# Replacements in an antibody Fv against a Corynebacterium DUF306 protein

The surface covered by this antibody Fv belonged to a DUF306 domain-containing protein from Corynebacterium. It spanned helix, strand and loop residues, mixing acidic side chains with nonpolar ones. Every structure and binding effect described here was computed, not measured.

Target: MKRLVVAGAALGLAACSPAPPVWQVVAVYTAPDTPGDVPDRANVSIDGSKLTGSTGCGKVEGDVTVTEDTLTVNEISFADTAGCEGAARYTHDQLASLVVPEATFRINNVSDTEKVLTLEGDDVNEPSIRVMML

Starting Fv: VH: QVQLVESGGGVVQPGRSLRLSCAASGFTFSDHFMHWVRQAPGKGLEWVAVIYKTTGKTYSVDSVKGRFTISRDNSKNTLFLQMNSLRAEDTAVYYCAKSARRAGTASVMDVWGQGTTVTVSS VL: QSVLTQPPSVSAAPGQKVTISCSGSSSGFSSYSMSWYQQLPGTAPKLLIYDSSKRPSGIPDRFSGSKSGTSTTLGITGLQTGDEADYYCGTGGSQTFASVFGGGTKLTVL

This is the structural model for those sequences.
């Protein structure tokens, strides 16, 4: 489900089209039995082919191809994380290890507001990223 | 029956060039990142270079930058290493290796060739 | 030089357990893509462990991998004389897959 983000009257512009939804990263599963807790700072938004967001440690920008059931990363860039530590750094490193050039994720639409992105591969326990609409 | 077969090794003088080839079979070559890894006599493994599946992006270890070029021809299922300005320290067995299929495991080298020997000697 | 440090050698008797550590800097390399390779004498390396703890098909469960902080460990139980080999850990850049290996550990089965 798309959360409508309406710029208030103080911004002066009509929200003629809704802003793209923002997806919070709520879990990253990079290995069996080690799901990461994800700080509530990591998020992404996709507008056409443009991916933008943050890992909590820094900005992420990319070019993606999205279909009903797949997301392919064409290009991706993560900001330098100098001085970032702790849980946010852990989450950043997990995402940067999965969201890489030429990666393809299968999209499971759990609900209108929840998706699980599973990295395509030969195993049933491939790494995944769970996101929730903000 | 995934198979990688390297060729093109030999004995050459310093300053000369060699081109290594790696013939791949038994898998969809264009689905995998490909690597060269070398091992000097009596030494450990040293990663040399990686090439991406389709975009042609490459990275290499600093000691070979500007001298070695990794390339691939997906229509021929073949990986290459062009080695220019060879030095004695380039003497090694050179392995080609394929990544696991997932991009997140592109540094996981799940099948290796038998290696081809390059000796750089005056 | 190498960002991954392994002990140069370990030894144990047949039937016993051995562990091989691999520790490294997190600079530019992901600790979540750690892999382990076995190189039997005179052969090419073979993948034993990927994603820090997963075994490829055909690798017996007496080989195990684990991770603690910036360090990973290969465990081998029920040692056999055929396990005598060099063992390497490896990882790669999270966005580049430019890779690095540890210096290798020679396992002797006495």
């Amino acid at each position: 489900m798309k959360r409508l983000v309406v710029a208030g009257a103080a911004l002066g512009l009509a929200a003629c089209s809704p802003a793209p939804p923002v997806w919070q990263v709520v879990a990253v599963y990079t290995a069996p039995d080690t799901p990461g807790d994800v700080p509530d700072r990591a998020n992404v938004s996709i507008d056409g082919s443009k991916l933008t967001g943050s890992t909590g440690c820094g900005k992420v920008e990319g070019d993606v191809t999205v279909t009903e059931d797949t997301l392919t990363v064409n290009e991706i860039s993560f900001a330098d994380t100098a001085g970032c530590e702790g849980a946010a750094r852990y989450t950043h490193d997990q995402l940067a290890s999965l969201v890489v050039p030429e990666a393809t994720f299968r999209i499971n639409n759990v609900s209108d507001t929840e998706k699980v992105l599973t990295l395509e591969g030969d195993d049933v326990n491939e790494p995944s990223i769970r996101v929730m609409m903000l | 029956q995934v198979q990688l077969v390297e060729s093109g090794g030999g004995v050459v003088q310093p300053g000369r060039s060699l081109r290594l080839s790696c013939a791949a079979s038994g898998f969809t070559f264009s689905d995998h990142f490909m690597h060269w890894v070398r091992q000097a006599p009596g030494k450990g493994l040293e990663w040399v270079a990686v090439i991406y599946k389709t975009t042609g992006k490459t990275y290499s270890v600093d000691s070979v930058k500007g001298r070695f070029t990794i390339s691939r021809d997906n229509s021929k299922n073949t990986l290459f290493l062009q080695m220019n300005s060879l030095r004695a320290e380039d003497t090694a067995v050179y392995y080609c290796a394929k990544s696991a299929r997932r991009a997140g495991t592109a540094s996981v080298m799940d099948v290796w060739g038998q290696g081809t020997t390059v000796t750089v000697s005056s | 030089q190498s960002v991954l440090t392994q002990p140069p050698s370990v030894s144990a008797a047949p039937g016993q357990k051995v562990t091989i550590s691999c520790s490294g800097s997190s600079s530019g390399f992901s600790s979540y893509s750690m892999s382990w390779y076995q190189q039997l004498p005179g052969t090419a390396p073979k993948l034993l462990i990927y994603d820090s703890s997963k075994r490829p098909s055909g690798i017996p469960d007496r080989f195990s991998g684990s991770k603690s902080g910036t360090s990973t460990t290969l465990g081998i139980t029920g040692l056999q004389t055929g396990d005598e080999a060099d063992y390497y850990c490896g990882t790669g850049g999270s966005q580049t897959f430019a890779s690095v290996f540890g210096g290798g550990t020679k396992l002797t089965v006495l």

Numbering runs sequentially along each chain, without an antibody scheme. Each mutant was compared with the template, the best design up to that point.

## Heavy-chain Y52R+T54K and light-chain S31H

In CDR-H2, Tyr52 lay against target Pro101 and Glu102, while Thr54 only grazed Glu102. Ser31, in CDR-L1, had no lasting contact. When these replacements were modeled, the complex was stabilized, and the mutant became the template.

Arg52 kept the tyrosine's contacts and added salt bridges to target Glu75 and Glu102. Lys54 met Glu102 with a backbone hydrogen bond, and His31 hydrogen-bonded to target Asp93, although heavy-chain Lys53 and light-chain Tyr32 lost some packing. Positive charge probably suited this acidic patch, but no replacement was tested alone.

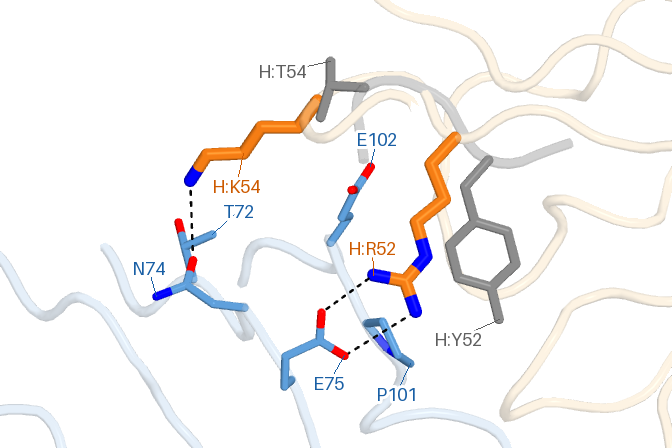
Heavy-chain Y52R+T54K, with old side chains gray and new ones orange, beside target Glu75, Pro101 and Glu102 in blue. These views use one predicted model apiece and draw its polar contacts as dashes; a bond that most other predictions lack is treated as absent in the text.

## Heavy-chain R102E+A103R and light-chain K54H

In CDR-H3, Arg102 formed a salt bridge with target Glu126 and rested on Leu119 and Pro127, while Ala103 touched the target's own Ala103. Lys54, in CDR-L2, skimmed target Thr30 and Asn125. The prediction was a far worse binder.

The Fv could not be placed reliably. A carboxylate facing Glu126 may have been repelled, though the other replacements could have contributed.

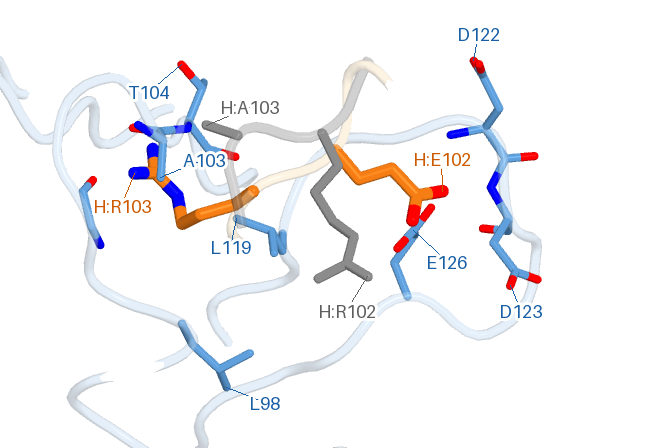
Heavy-chain R102E+A103R, overlaid on the template's pose, near target Ala103, Leu119 and Glu126.

## Heavy-chain F33E+K53D and light-chain K54L

Phe33 of CDR-H1 leaned on target Glu102, with which heavy-chain Lys53 made a backbone hydrogen bond. Light-chain Lys54 hardly reached the target. The computed binding call was a large loss.

No dependable bound arrangement emerged. The added acids plausibly repelled Glu102, but the individual effects remained unresolved.

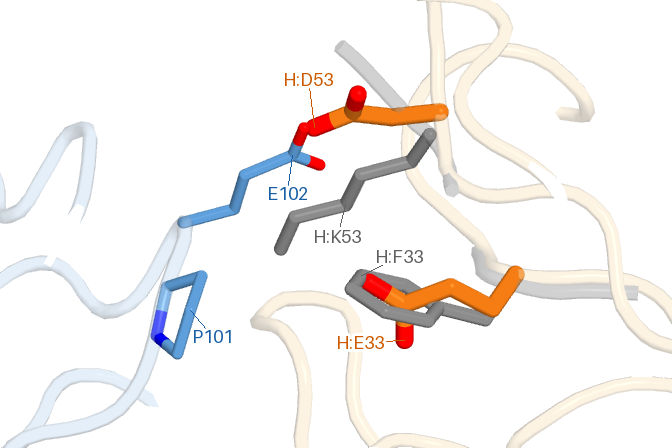
Heavy-chain F33E+K53D, overlaid on the template's pose, near target Pro101 and Glu102.

## Heavy-chain T55S and light-chain Y50V

Thr55 of CDR-H2 held target Glu102 through backbone and side-chain hydrogen bonds, and framework Tyr50 hydrogen-bonded to target Asp123. When the pair was modeled, the complex was essentially unaffected, so the template stayed.

Ser55, which retains a hydroxyl, preserved the threonine's bonds. Val50 made no steady contact, suggesting that the Asp123 bond was dispensable.

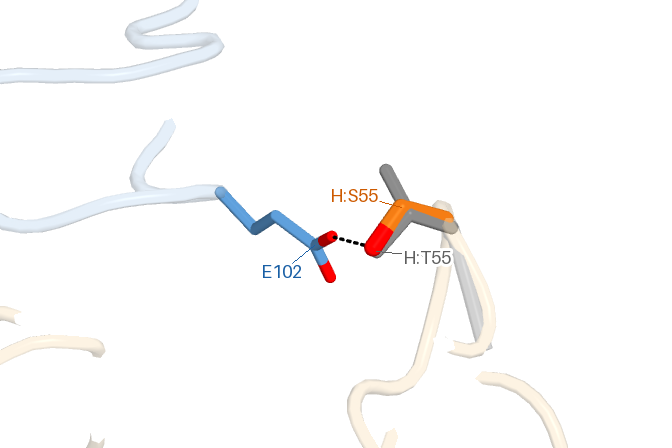
Heavy-chain T55S beside target Glu102.

## Heavy-chain R102Y

This replacement changed only the CDR-H3 arginine that paired with target Glu126 and lay along Leu119 and Pro127. The mutant was predicted to bind far worse.

Its position on the target was uncertain. Tyrosine offers packing surface but no positive charge, so the missing salt bridge was a likely cause.

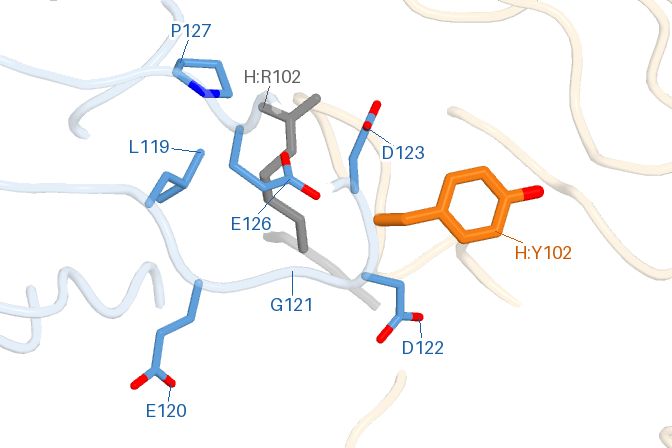
Heavy-chain R102Y, overlaid on the template's pose, near target Leu119, Glu126 and Pro127.

## Light-chain F97W

Phe97 of CDR-L3 covered target Val100 and Pro101. For tryptophan, the predicted call was a large loss of binding.

No trustworthy complex was obtained. Both side chains are aromatic, so the larger indole may simply have fitted this nonpolar spot poorly.

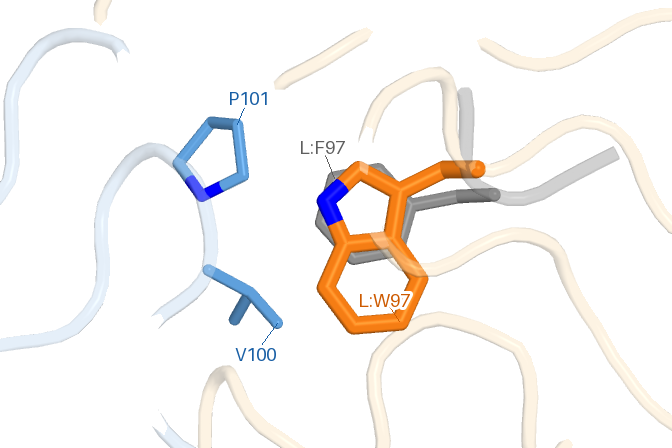
Light-chain F97W beside target Val100 and Pro101.

## Heavy-chain R52E and light-chain S94G+F97Y

Arg52 bridged target Glu75 and Glu102. In CDR-L3, Ser94 hydrogen-bonded to the backbone of target Ala96, and Phe97 sat on Val100 and Pro101. When this combination was modeled, the complex was greatly destabilized.

New contacts could not be assigned. An acid between the target's glutamates was probably unfavorable, although either light-chain replacement might also have hurt.

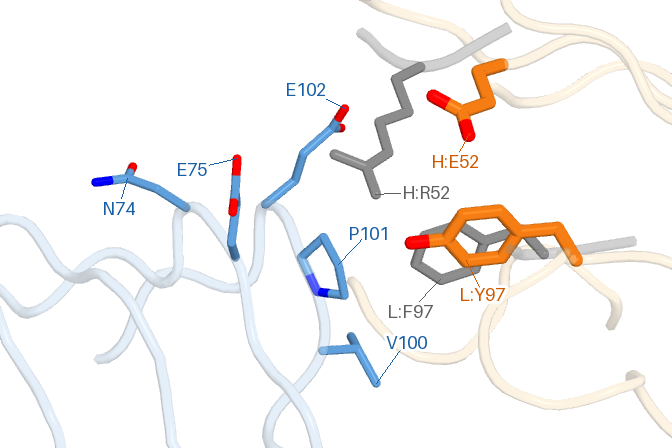
Heavy-chain R52E and light-chain F97Y near target Glu75, Val100, Pro101 and Glu102.

## Heavy-chain T55S+G104P

Thr55 hydrogen-bonded to target Glu102, while Gly104 of CDR-H3 only brushed target Ser97 and Val100. The result was a better predicted binder, which became the template.

Ser55 kept the same bonds, and Pro104 nestled against target Leu98, Val100 and Leu119. Heavy-chain Lys53 regained packing against Glu102, while Arg102 left target Pro127. Since the earlier mutant containing T55S had changed little, proline was the likelier contributor, perhaps by filling a hydrophobic patch and stiffening the loop.

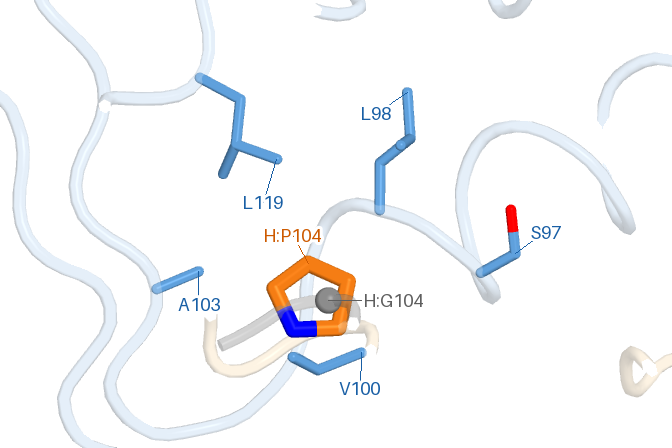
Heavy-chain G104P beside target Leu98, Val100 and Leu119.

## Heavy-chain P104L

Leucine replaced the new proline, which contacted target Leu98, Val100 and Leu119. The computed binding call was a loss.

Leu104 reached both leucines but missed Val100. Heavy-chain Arg52 also slipped off target Pro101, and Arg102 off Leu119. Proline's compact, rigid ring apparently offered something beyond hydrophobicity.

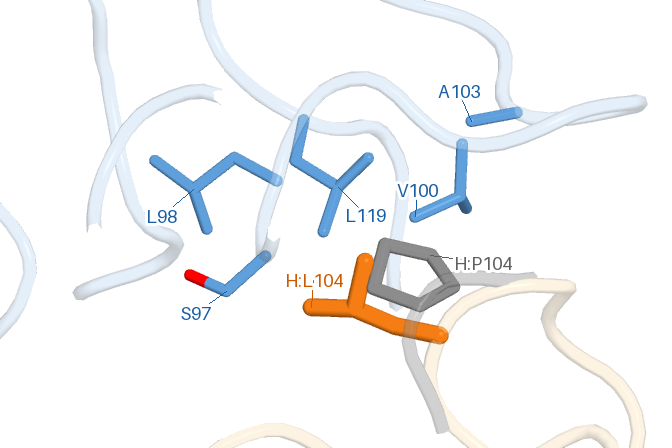
Heavy-chain P104L beside target Leu98, Val100 and Leu119.

## Heavy-chain R102L and light-chain H31G

Arg102 now lay against target Leu119 and Gly121, still paired with Glu126, whereas His31 scarcely met target Asp93. When both replacements were modeled, the complex was destabilized.

Neither new residue held a steady contact, and heavy-chain Lys53 lost its packing against target Glu102. Removing the salt bridge again seemed the likeliest cause, though H31G was not tested separately.

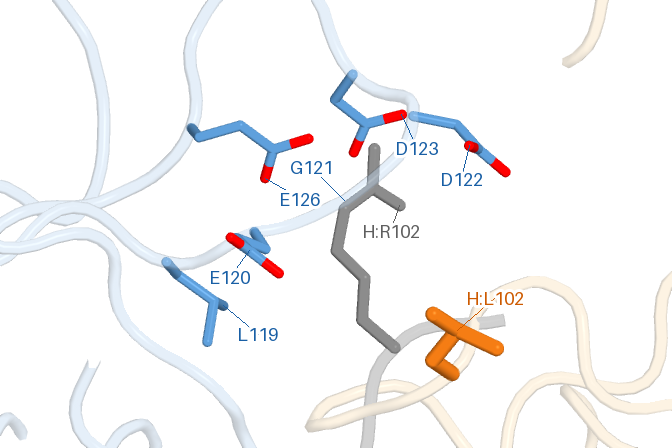
Heavy-chain R102L near target Leu119, Gly121 and Glu126.

## Heavy-chain R101N

Arg101 of CDR-H3 made only glancing contact with target Gly121 and Asp122. Asparagine gave a better predicted binder and was carried into the template.

Asn101 merely grazed Asp122, and heavy-chain Lys53 ceased packing against target Glu102. The contacts did not explain the gain.

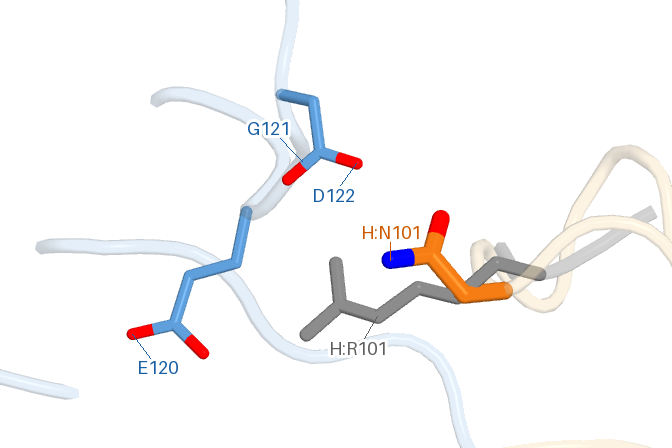
Heavy-chain R101N near target Glu120, Gly121 and Asp122.

## Heavy-chain R102F and light-chain S94R

Arg102 still engaged target Leu119, Gly121 and Glu126, while Ser94 lightly touched target Ala96, Val100 and Pro101. The modeled binding call was a large loss.

The mutant had no convincing placement. The lost Glu126 pairing may have been responsible, with any cost of the bulkier Arg94 unknown.

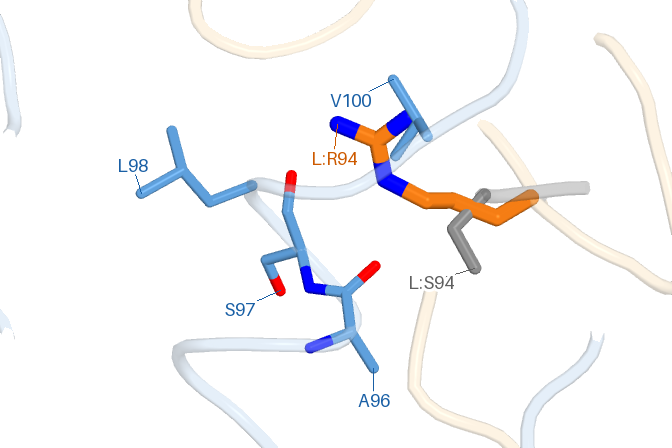
Light-chain S94R, overlaid on the template's pose, near target Ala96, Ser97 and Val100.

## Heavy-chain F33Y

This replacement added a hydroxyl to the CDR-H1 ring resting on target Glu102. When it was modeled, the complex was strongly destabilized.

Tyr33 hydrogen-bonded to the backbone of target Pro101, and the Fv shifted. Light-chain Lys54 gained a bond to the target Thr30 backbone. At target Glu102, heavy-chain Lys53 regained packing, but its neighbor Lys54 and heavy-chain Ala103 lost theirs, and Arg52 lost its salt bridge. The new bonds apparently could not repay that disruption.

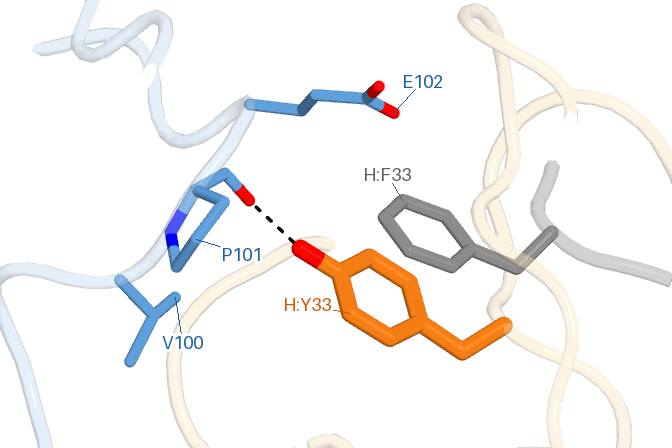
Heavy-chain F33Y beside target Val100, Pro101 and Glu102.

## Heavy-chain R102F

Here the sole change was phenylalanine for the arginine contacting target Leu119, Gly121 and Glu126. A far worse binder was predicted.

No reliable bound structure resulted, even without S94R. As with tyrosine, an uncharged ring seemed unable to stand in for a flexible, positive side chain.

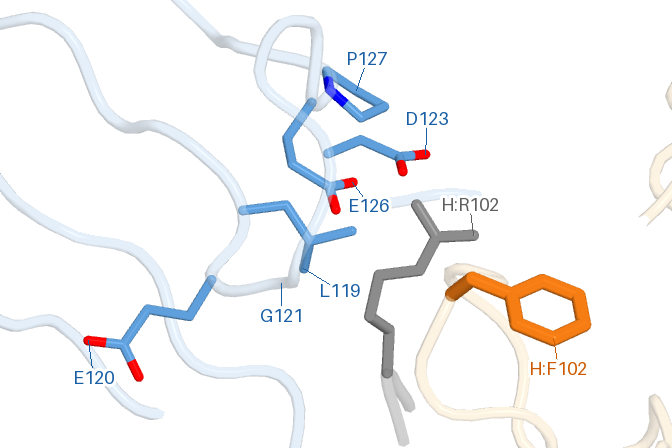
Heavy-chain R102F, overlaid on the template's pose, near target Leu119, Gly121 and Glu126.

## The final template and the target's preferences

The best design combined heavy-chain Y52R+T54K+T55S+R101N+G104P with light-chain S31H. Its interface was confidently modeled, and it was predicted to bind far better than the starting Fv.

Final Fv: VH: QVQLVESGGGVVQPGRSLRLSCAASGFTFSDHFMHWVRQAPGKGLEWVAVIRKKSGKTYSVDSVKGRFTISRDNSKNTLFLQMNSLRAEDTAVYYCAKSANRAPTASVMDVWGQGTTVTVSS VL: QSVLTQPPSVSAAPGQKVTISCSGSSSGFSHYSMSWYQQLPGTAPKLLIYDSSKRPSGIPDRFSGSKSGTSTTLGITGLQTGDEADYYCGTGGSQTFASVFGGGTKLTVL

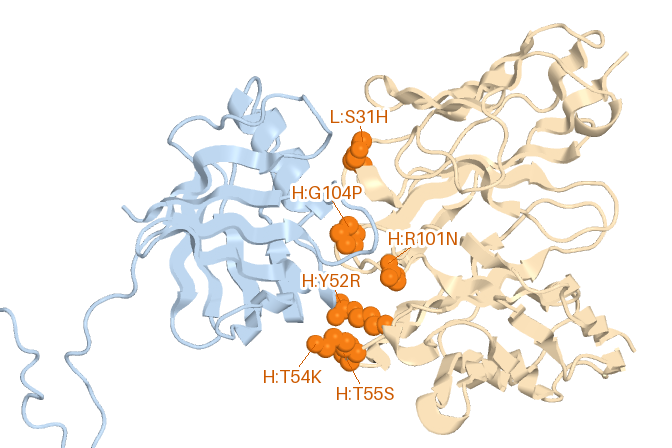
The whole final complex, with the target pale blue, the Fv pale orange and the replaced side chains as orange spheres.

The predictions favored positive charge where it had a definite partner: heavy-chain Arg52 for target Glu75 and Glu102, Lys57 for Glu75, and Arg102 for Glu126. Heavy-chain residues 53 to 55 also held target Glu102 through backbone hydrogen bonds, aided by a serine or threonine hydroxyl at 55.

For packing, they favored heavy-chain Pro104 against target Leu98, Val100 and Leu119, and phenylalanine at heavy-chain 33 and light-chain 97. Light-chain residues 30 to 32 completed the interface around target Ser97, where His31 now made a backbone hydrogen bond.

They argued against replacing heavy-chain Arg102, enlarging either phenylalanine or exchanging the proline for leucine. Less directly, from combined replacements, they also disfavored acidic side chains facing the target's glutamates.